Scientist: The target is a carrier domain-containing protein from Actinomycetes: MTSSGVGHQFVMDFLRERRPDIGPLDPNLDLIESRIISSMMFVEFLYRLEEKTGQEINLEDVVPDDFRTINQIEARFFS

The starting binder is a nanobody, numbered sequentially: EVQLVESGGGVVQPGGSLRLSCVASRIIYILEDVAWYRQTPGNQRDWLATIMAIGLTFYADSVKGRFTVSRDNAKNTVYLQMNSLRPEDTALYYCRDLLHDYWGQGTLVTVSS

In silico complex, binder last:
């Protein structure tokens, strides 16, 4: 069920650095509703995402629904 | 010590609008990440929307397009604008401070003809 793509692993690595006890996540789990990602984590996540992908990511250009689930993140930035 | 206070609830006809407000009980407490929830009797609180301190907003699919969360930093207030209200939106509405997990007492919204 869980995607094993590069984007999925990137997101899980990011989350485990901050929550070492976090287990496997459903790639369709809403990361905002579940409060897995806070405002401070979101800003750092964008920085790390920019570093990993080489894409320039400005906060003003963020489409919020691209960041709700792991699958959405992978589709937007890693496909 | 800190509590959130919701206001703006009331009775409205289907298709109507209401704007809810959320403030902190202590003027020195600055609201940052705030979420709105609602609860009907016998059910868990449902997440509706989140506004982050950085300005991003997120919505549950059930309210997307009808509800808008916003903030006025000068007034240290977060709002929930509810449009095109339906009977199933009848509930007790809560705001929640996500940093310290403070809740309000809720404000009742009743949508009925």
């Amino acid at each position: 069920m869980t995607s094993s793509g590069v984007g999925h692993q990137f997101v899980m690595d990011f989350l485990r650095e901050r929550r070492p006890d976090i287990g496997p996540l459903d790639p369709n789990l809403d990361l905002i509703e579940s409060r897995i990602i806070s405002s401070m984590m979101f800003v750092e996540f964008l920085y790390r995402l920019e570093e990993k992908t080489g894409q320039e990511i400005n906060l003003e250009d963020v489409v919020p629904d691209d960041f709700r689930t792991i699958n959405q993140i992978e589709a937007r930035f890693f496909s | 010590e800190v509590q959130l206070v919701e206001s703006g609830g009331g009775v409205v006809q289907p298709g109507g609008s209401l704007r809810l407000s959320c403030v902190a009980s202590r003027i020195i407490y600055i609201l940052e990440d705030v979420a709105w929830y609602r609860q009907t009797p016998g059910n868990q609180r449902d997440w509706l929307a989140t506004i982050m301190a950085i300005g991003l907003t997120f919505y549950a699919d059930s309210v997307k397009g009808r509800f808008t969360v916003s903030r006025d930093n000068a007034k240290n207030t977060v709002y929930l604008q509810m449009n095109s209200l339906r009977p199933e939106d009848t509930a007790l509405y809560y705001c929640r401070d996500l940093l310290h997990d403070y809740w309000g007492q809720g404000t009742l919204v009743t949508v009925s003809s």

Colleague: All structures and binding effects here are predicted, not measured.

Scientist: What does T57I/Y59F/D101L do to the binder? T57 grazes target P64, Y59's backbone hydrogen-bonds to target R68, and D101 forms a salt bridge with target R35.

Colleague: This mutant scores below the starting design, which remains the current lead. The two CDR2 positions keep their contacts, but in CDR3, L101 only brushes R35, binder R96 stops packing against it, and binder L98 loses its backbone hydrogen bond to it. That loosening may explain the decline.

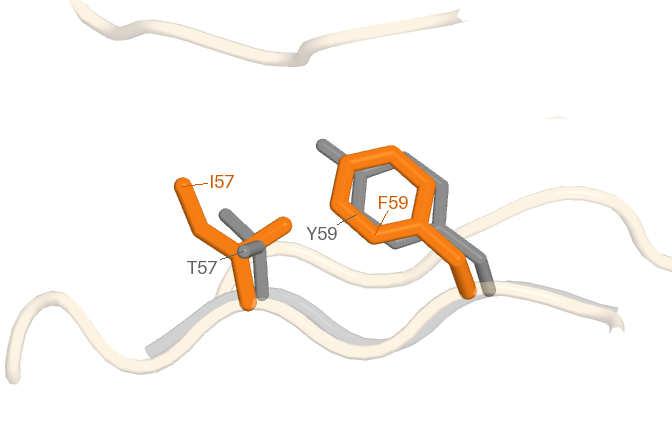
Binder mutations Y59F and T57I, with old side chains gray and new ones orange; target residues, blue in other close-ups, are too distant to appear. Here and below, any dashes link polar atoms that lie close in one sampled model; the description keeps to bonds found in a majority of the models.

Scientist: And M52F/L99N? In CDR2, M52 lies against target S39 and F42, while L99 in CDR3 has no lasting contact.

Colleague: The modelled interaction gets stronger, making this the current lead. F52 adds target S38, though binder F58 leaves target R68, and N99 remains unengaged. The ring may fill the surface better, but this pair cannot separate the two mutations.

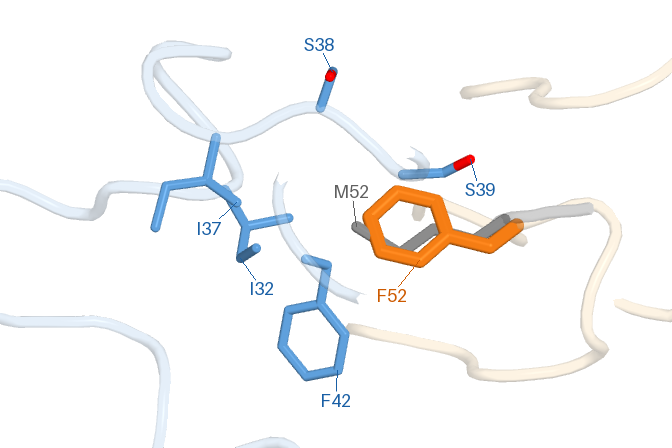
M52F beside target S38, S39 and F42.

Scientist: CDR3's R96 presses against target R35, a like charge. What about R96E?

Colleague: It scores about level with the current lead, so R96 stays. E96 forms a salt bridge with R35, while binder F58 loses contact with target F42. Those changes may offset each other.

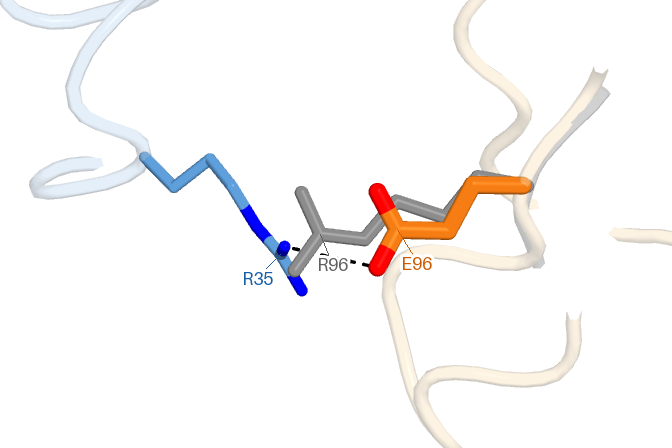
R96E with target R35.

Scientist: How does T50Y/F52I fare? In CDR2, T50 skims target I32, and F52 covers target S38, S39 and F42.

Colleague: It is predicted to diminish binding sharply, and no reliable complex emerges. Tyrosine might crowd the site, or branched isoleucine might fit poorly where the ring sat.

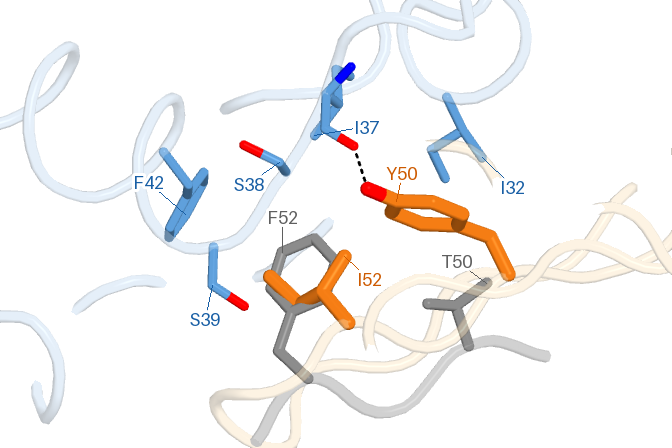
T50Y/F52I near target I32, S38, S39 and F42.

Scientist: Take I54L/L56V/F58S, all in CDR2. I54 touches target L59; L56 meets target F42, L59 and V62; F58 meets target I32, F42 and P64.

Colleague: That is computed to be highly unfavorable, with the binder's placement uncertain. Shrinking positions 56 and 58 plausibly leaves this hydrophobic patch poorly covered.

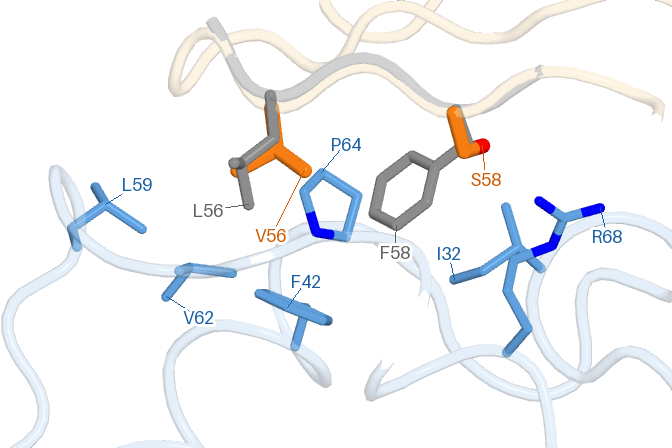
L56V and F58S, overlaid on the current lead's pose, with target I32, F42, L59, V62 and P64.

Scientist: D33 in CDR1 hydrogen-bonds to target S39. What happens with D33N?

Colleague: The mutant scores far below the current lead and has no dependable pose. Asparagine is similar in size but neutral, which suggests that the carboxylate matters, perhaps as a better hydrogen-bond acceptor for the serine.

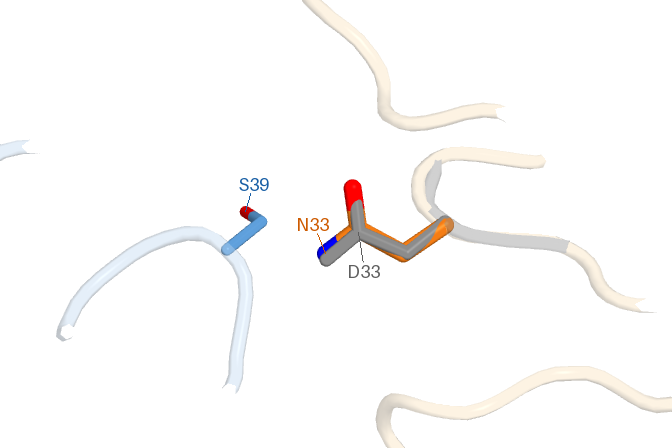
D33N, overlaid on the current lead's pose, with target S39.

Scientist: What about I54T/F58R/D101N? I54 contacts target L59, F58 contacts target I32, F42 and P64, and D101 pairs with target R35.

Colleague: The modelled interaction gets much weaker, and its geometry is unresolved. Putting charge on a nonpolar patch, trimming hydrophobic surface and removing a salt bridge could each contribute.

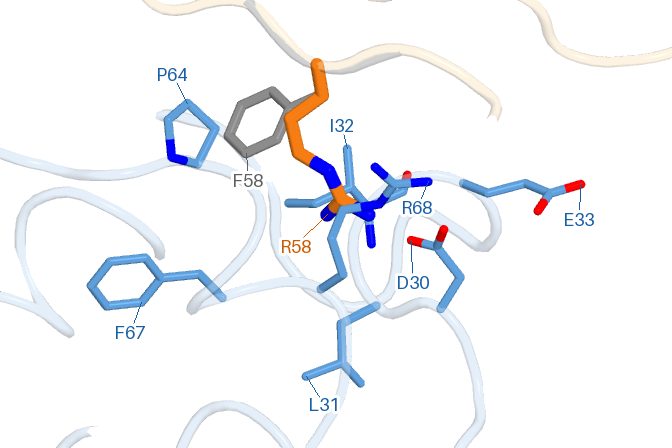
F58R, overlaid on the current lead's pose, near target I32, E33, P64 and R68.

Scientist: And F52V/F58L/L98D? Both rings touch target F42, among other residues, while CDR3's L98 rests on target R35 and hydrogen-bonds to it through the backbone.

Colleague: Predicted binding diminishes greatly. There is no trustworthy pose to inspect, but losing both aromatic rings is a plausible cause, and the aspartate's share is unknown.

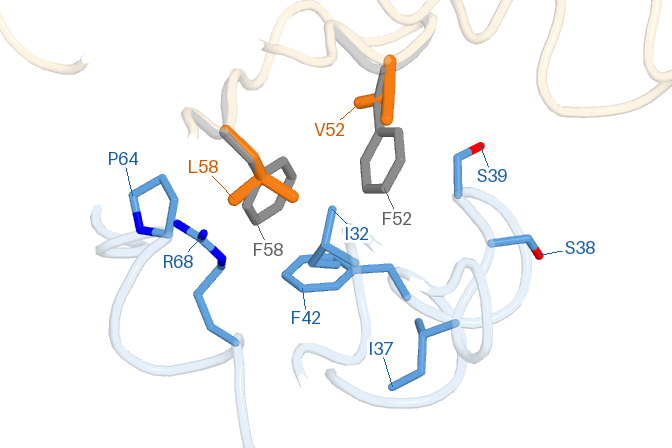
F52V and F58L, overlaid on the current lead's pose, with target I32, S39, F42 and P64.

Scientist: Consider F58L/R96E, changing the ring against target I32, F42 and P64 and the arginine beside target R35.

Colleague: It scores far lower, without a settled binding mode. Since R96E alone is roughly neutral, suspicion falls on F58L.

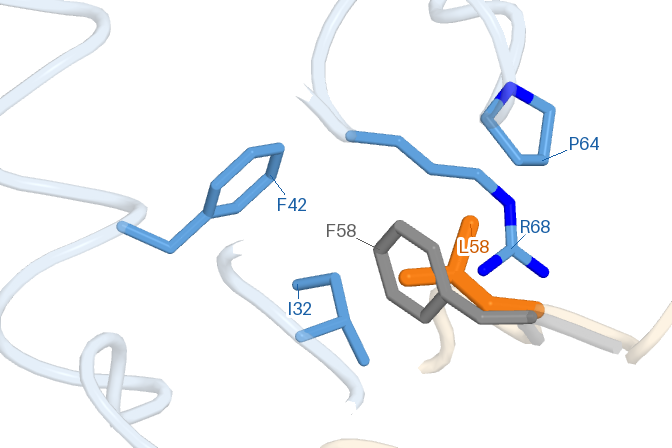
F58L among target I32, F42, P64 and R68.

Scientist: What does L98A do? L98 meets target R35 through both packing and a backbone hydrogen bond.

Colleague: Predicted binding is essentially unchanged, and the mutation is not kept. A98 retains the hydrogen bond but loses the packing, so leucine's bulk seems dispensable. Elsewhere, binder D33 and F52 gain packing, while binder L56 and F58 lose some.

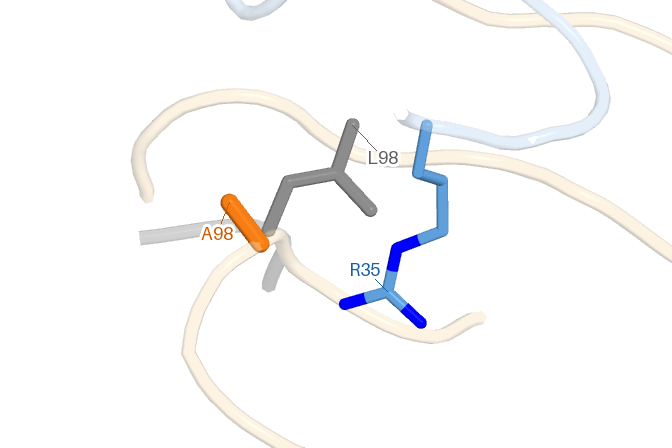
L98A with target R35.

Scientist: And L98N, replacing that same leucine against target R35?

Colleague: That is predicted to boost binding and joins the current lead. N98 keeps both the backbone bond and the packing, while binder F52 gains target I32 and binder F58 loses target F42. An amide may suit the charged arginine better, though the local contacts do not establish why.

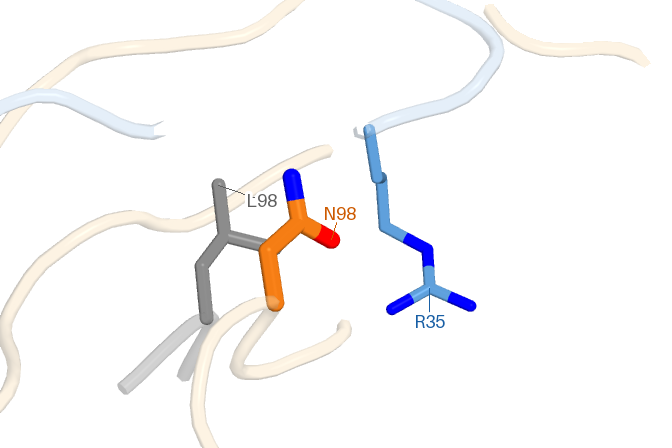
L98N with target R35.

Scientist: F52 now touches target I32, S38, S39 and F42, and F58 touches target I32 and P64. How about F52M/F58L?

Colleague: The pair is computed to be very unfavorable, and the binder cannot be placed reliably. Both replacements are hydrophobic, so shape probably matters as well.

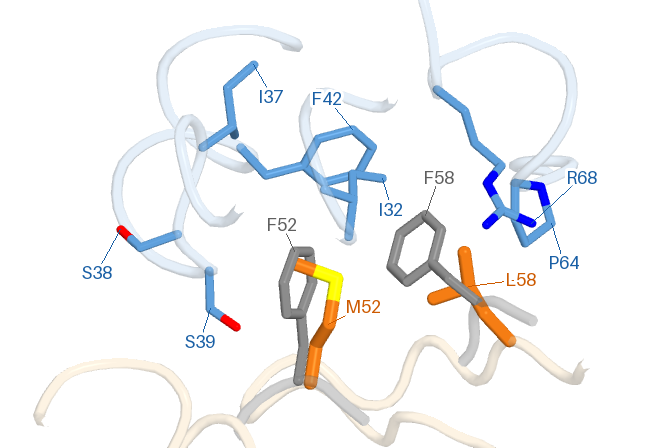
F52M/F58L near target I32, S39, F42 and P64.

Scientist: What of F52M alone, removing the ring that spans target I32 and the S38, S39 and F42 patch?

Colleague: It scores below the current lead. M52 reaches only S39 and F42, and binder D33 loses a hydrogen bond to S39. This isolates a benefit of phenylalanine, whose broad face may also help hold that polar contact in place.

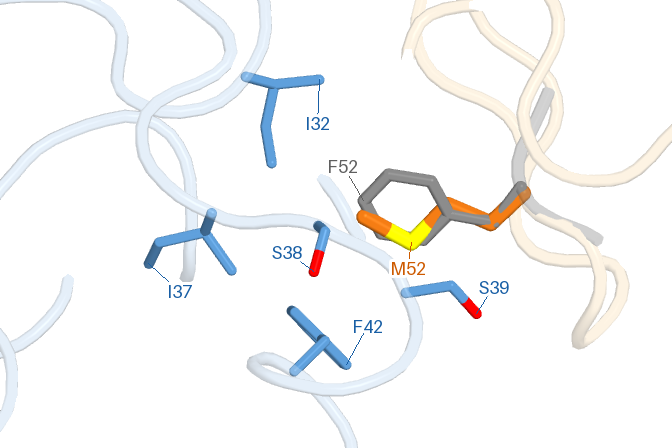
F52M beside target I32, S38, S39 and F42.

Scientist: What follows from D33P/T50E/F52G? D33 hydrogen-bonds to the backbone and side chain of target S39, T50 sits against target I32, and F52 covers both and their neighbors.

Colleague: A much weaker modelled interaction, with no clear pose. Proline cannot reproduce those hydrogen bonds, glutamate brings charge near I32, and glycine likely leaves a gap. Any of them could be responsible.

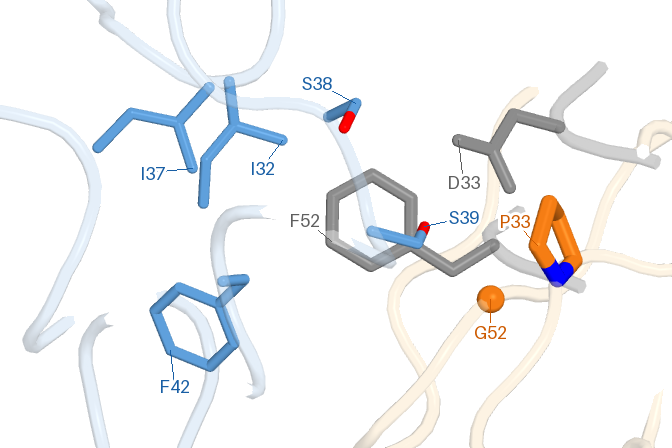
D33P and F52G near target I32, S38, S39 and F42.

Scientist: And F58L by itself, where the ring contacts target I32 and P64?

Colleague: It scores far below the current lead, and the pose becomes uncertain. This mutation alone is therefore enough for a large predicted loss, perhaps because leucine lacks the ring's reach and flat surface.

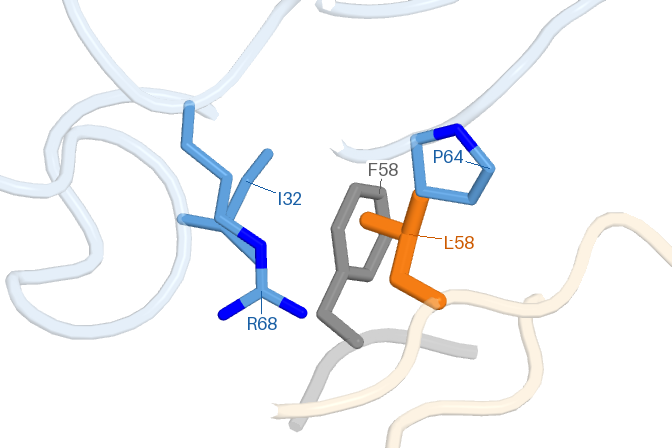
F58L with target I32, P64 and R68.

Scientist: How does D33G/F52M do? Both original residues touch target S39, with D33 supplying the hydrogen bonds.

Colleague: It is predicted to diminish binding severely, leaving no credible arrangement. The drop exceeds that of F52M alone, again suggesting that the aspartate anchors S39.

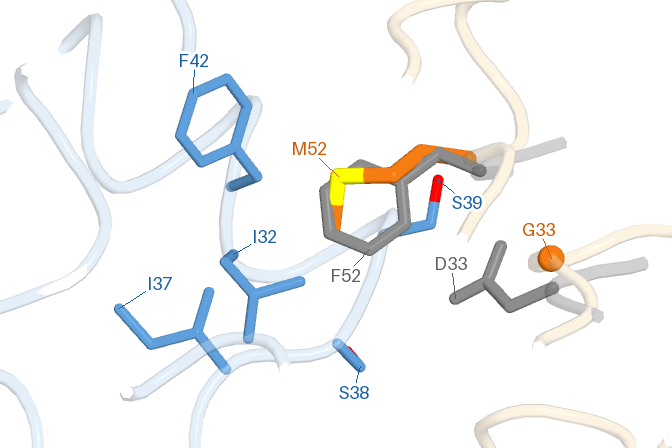
D33G/F52M near target I32, S38, S39 and F42.

Scientist: L56 nestles among target F42, L59 and V62. What about L56E?

Colleague: That is computed to be strongly unfavorable, with no well-defined complex. Burying a carboxylate among nonpolar side chains probably costs hydration without offering a partner in return.

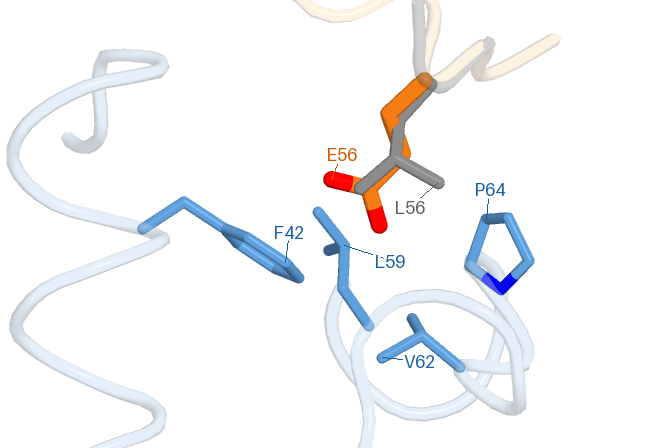
L56E, overlaid on the current lead's pose, with target F42, L59, V62 and P64.

Scientist: And L56Q, against the same target residues?

Colleague: The modelled interaction again gets much weaker. Q56 still touches target F42 and L59 but loses V62. Glutamine is neutral, so the patch seems to disfavor polarity even without charge.

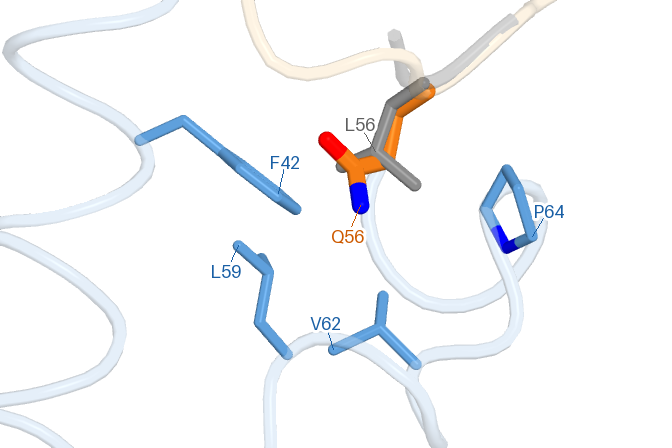
L56Q with target F42, L59, V62 and P64.

Scientist: What does I28D/Y29I/T57A do? CDR1's I28 and Y29 have no persistent contact, and T57 grazes target P64.

Colleague: This mutant scores above the current lead and replaces it. D28 and I29 remain unengaged, and A57 still only brushes P64. The contacts do not explain the gain, and no single mutation can be credited.

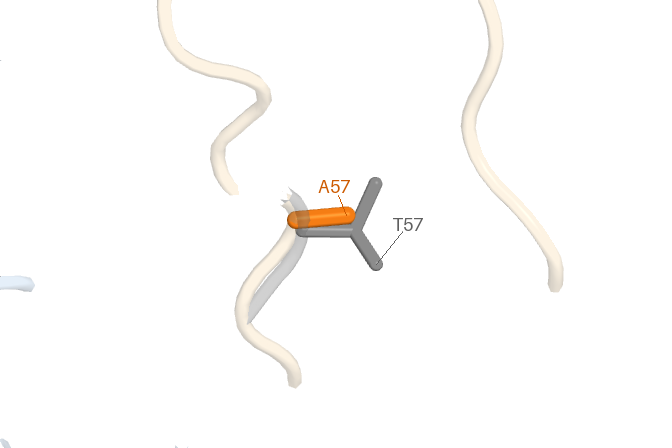
T57A, with no target residue near enough to draw.

Scientist: Which design comes out best overall?

Colleague: That one, carrying I28D/Y29I/M52F/T57A/L98N/L99N. It scores far above the start and has a confidently predicted interface: EVQLVESGGGVVQPGGSLRLSCVASRIDIILEDVAWYRQTPGNQRDWLATIFAIGLAFYADSVKGRFTVSRDNAKNTVYLQMNSLRPEDTALYYCRDNNHDYWGQGTLVTVSS

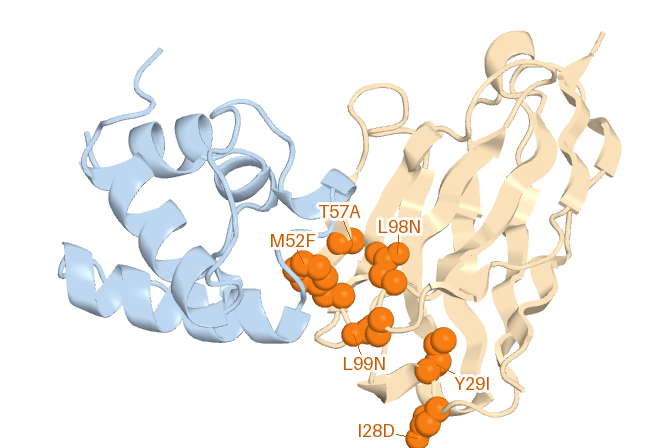
The final complex, with the target pale blue, the binder pale orange and side chains that differ from the start as orange spheres.

Scientist: So what does this target want from a binder?

Colleague: The predictions favor a hydrophobic CDR2: phenylalanine at 52 over target I32, S38, S39 and F42, leucine at 56 against target F42 and V62, and phenylalanine at 58 on target I32 and P64. Beside these, they favor aspartate at binder position 33, hydrogen-bonded to target S39. Binder W47, T50, I54, Y59 and K64 add contacts, though none is tested alone.

Near target R35, the binder has more latitude: asparagine is preferred at 98, alanine is tolerated, and a salt bridge from 96 brings no net predicted gain. The changes to avoid are removing the carboxylate at 33, making 56 polar, and giving up either aromatic ring, especially at 58.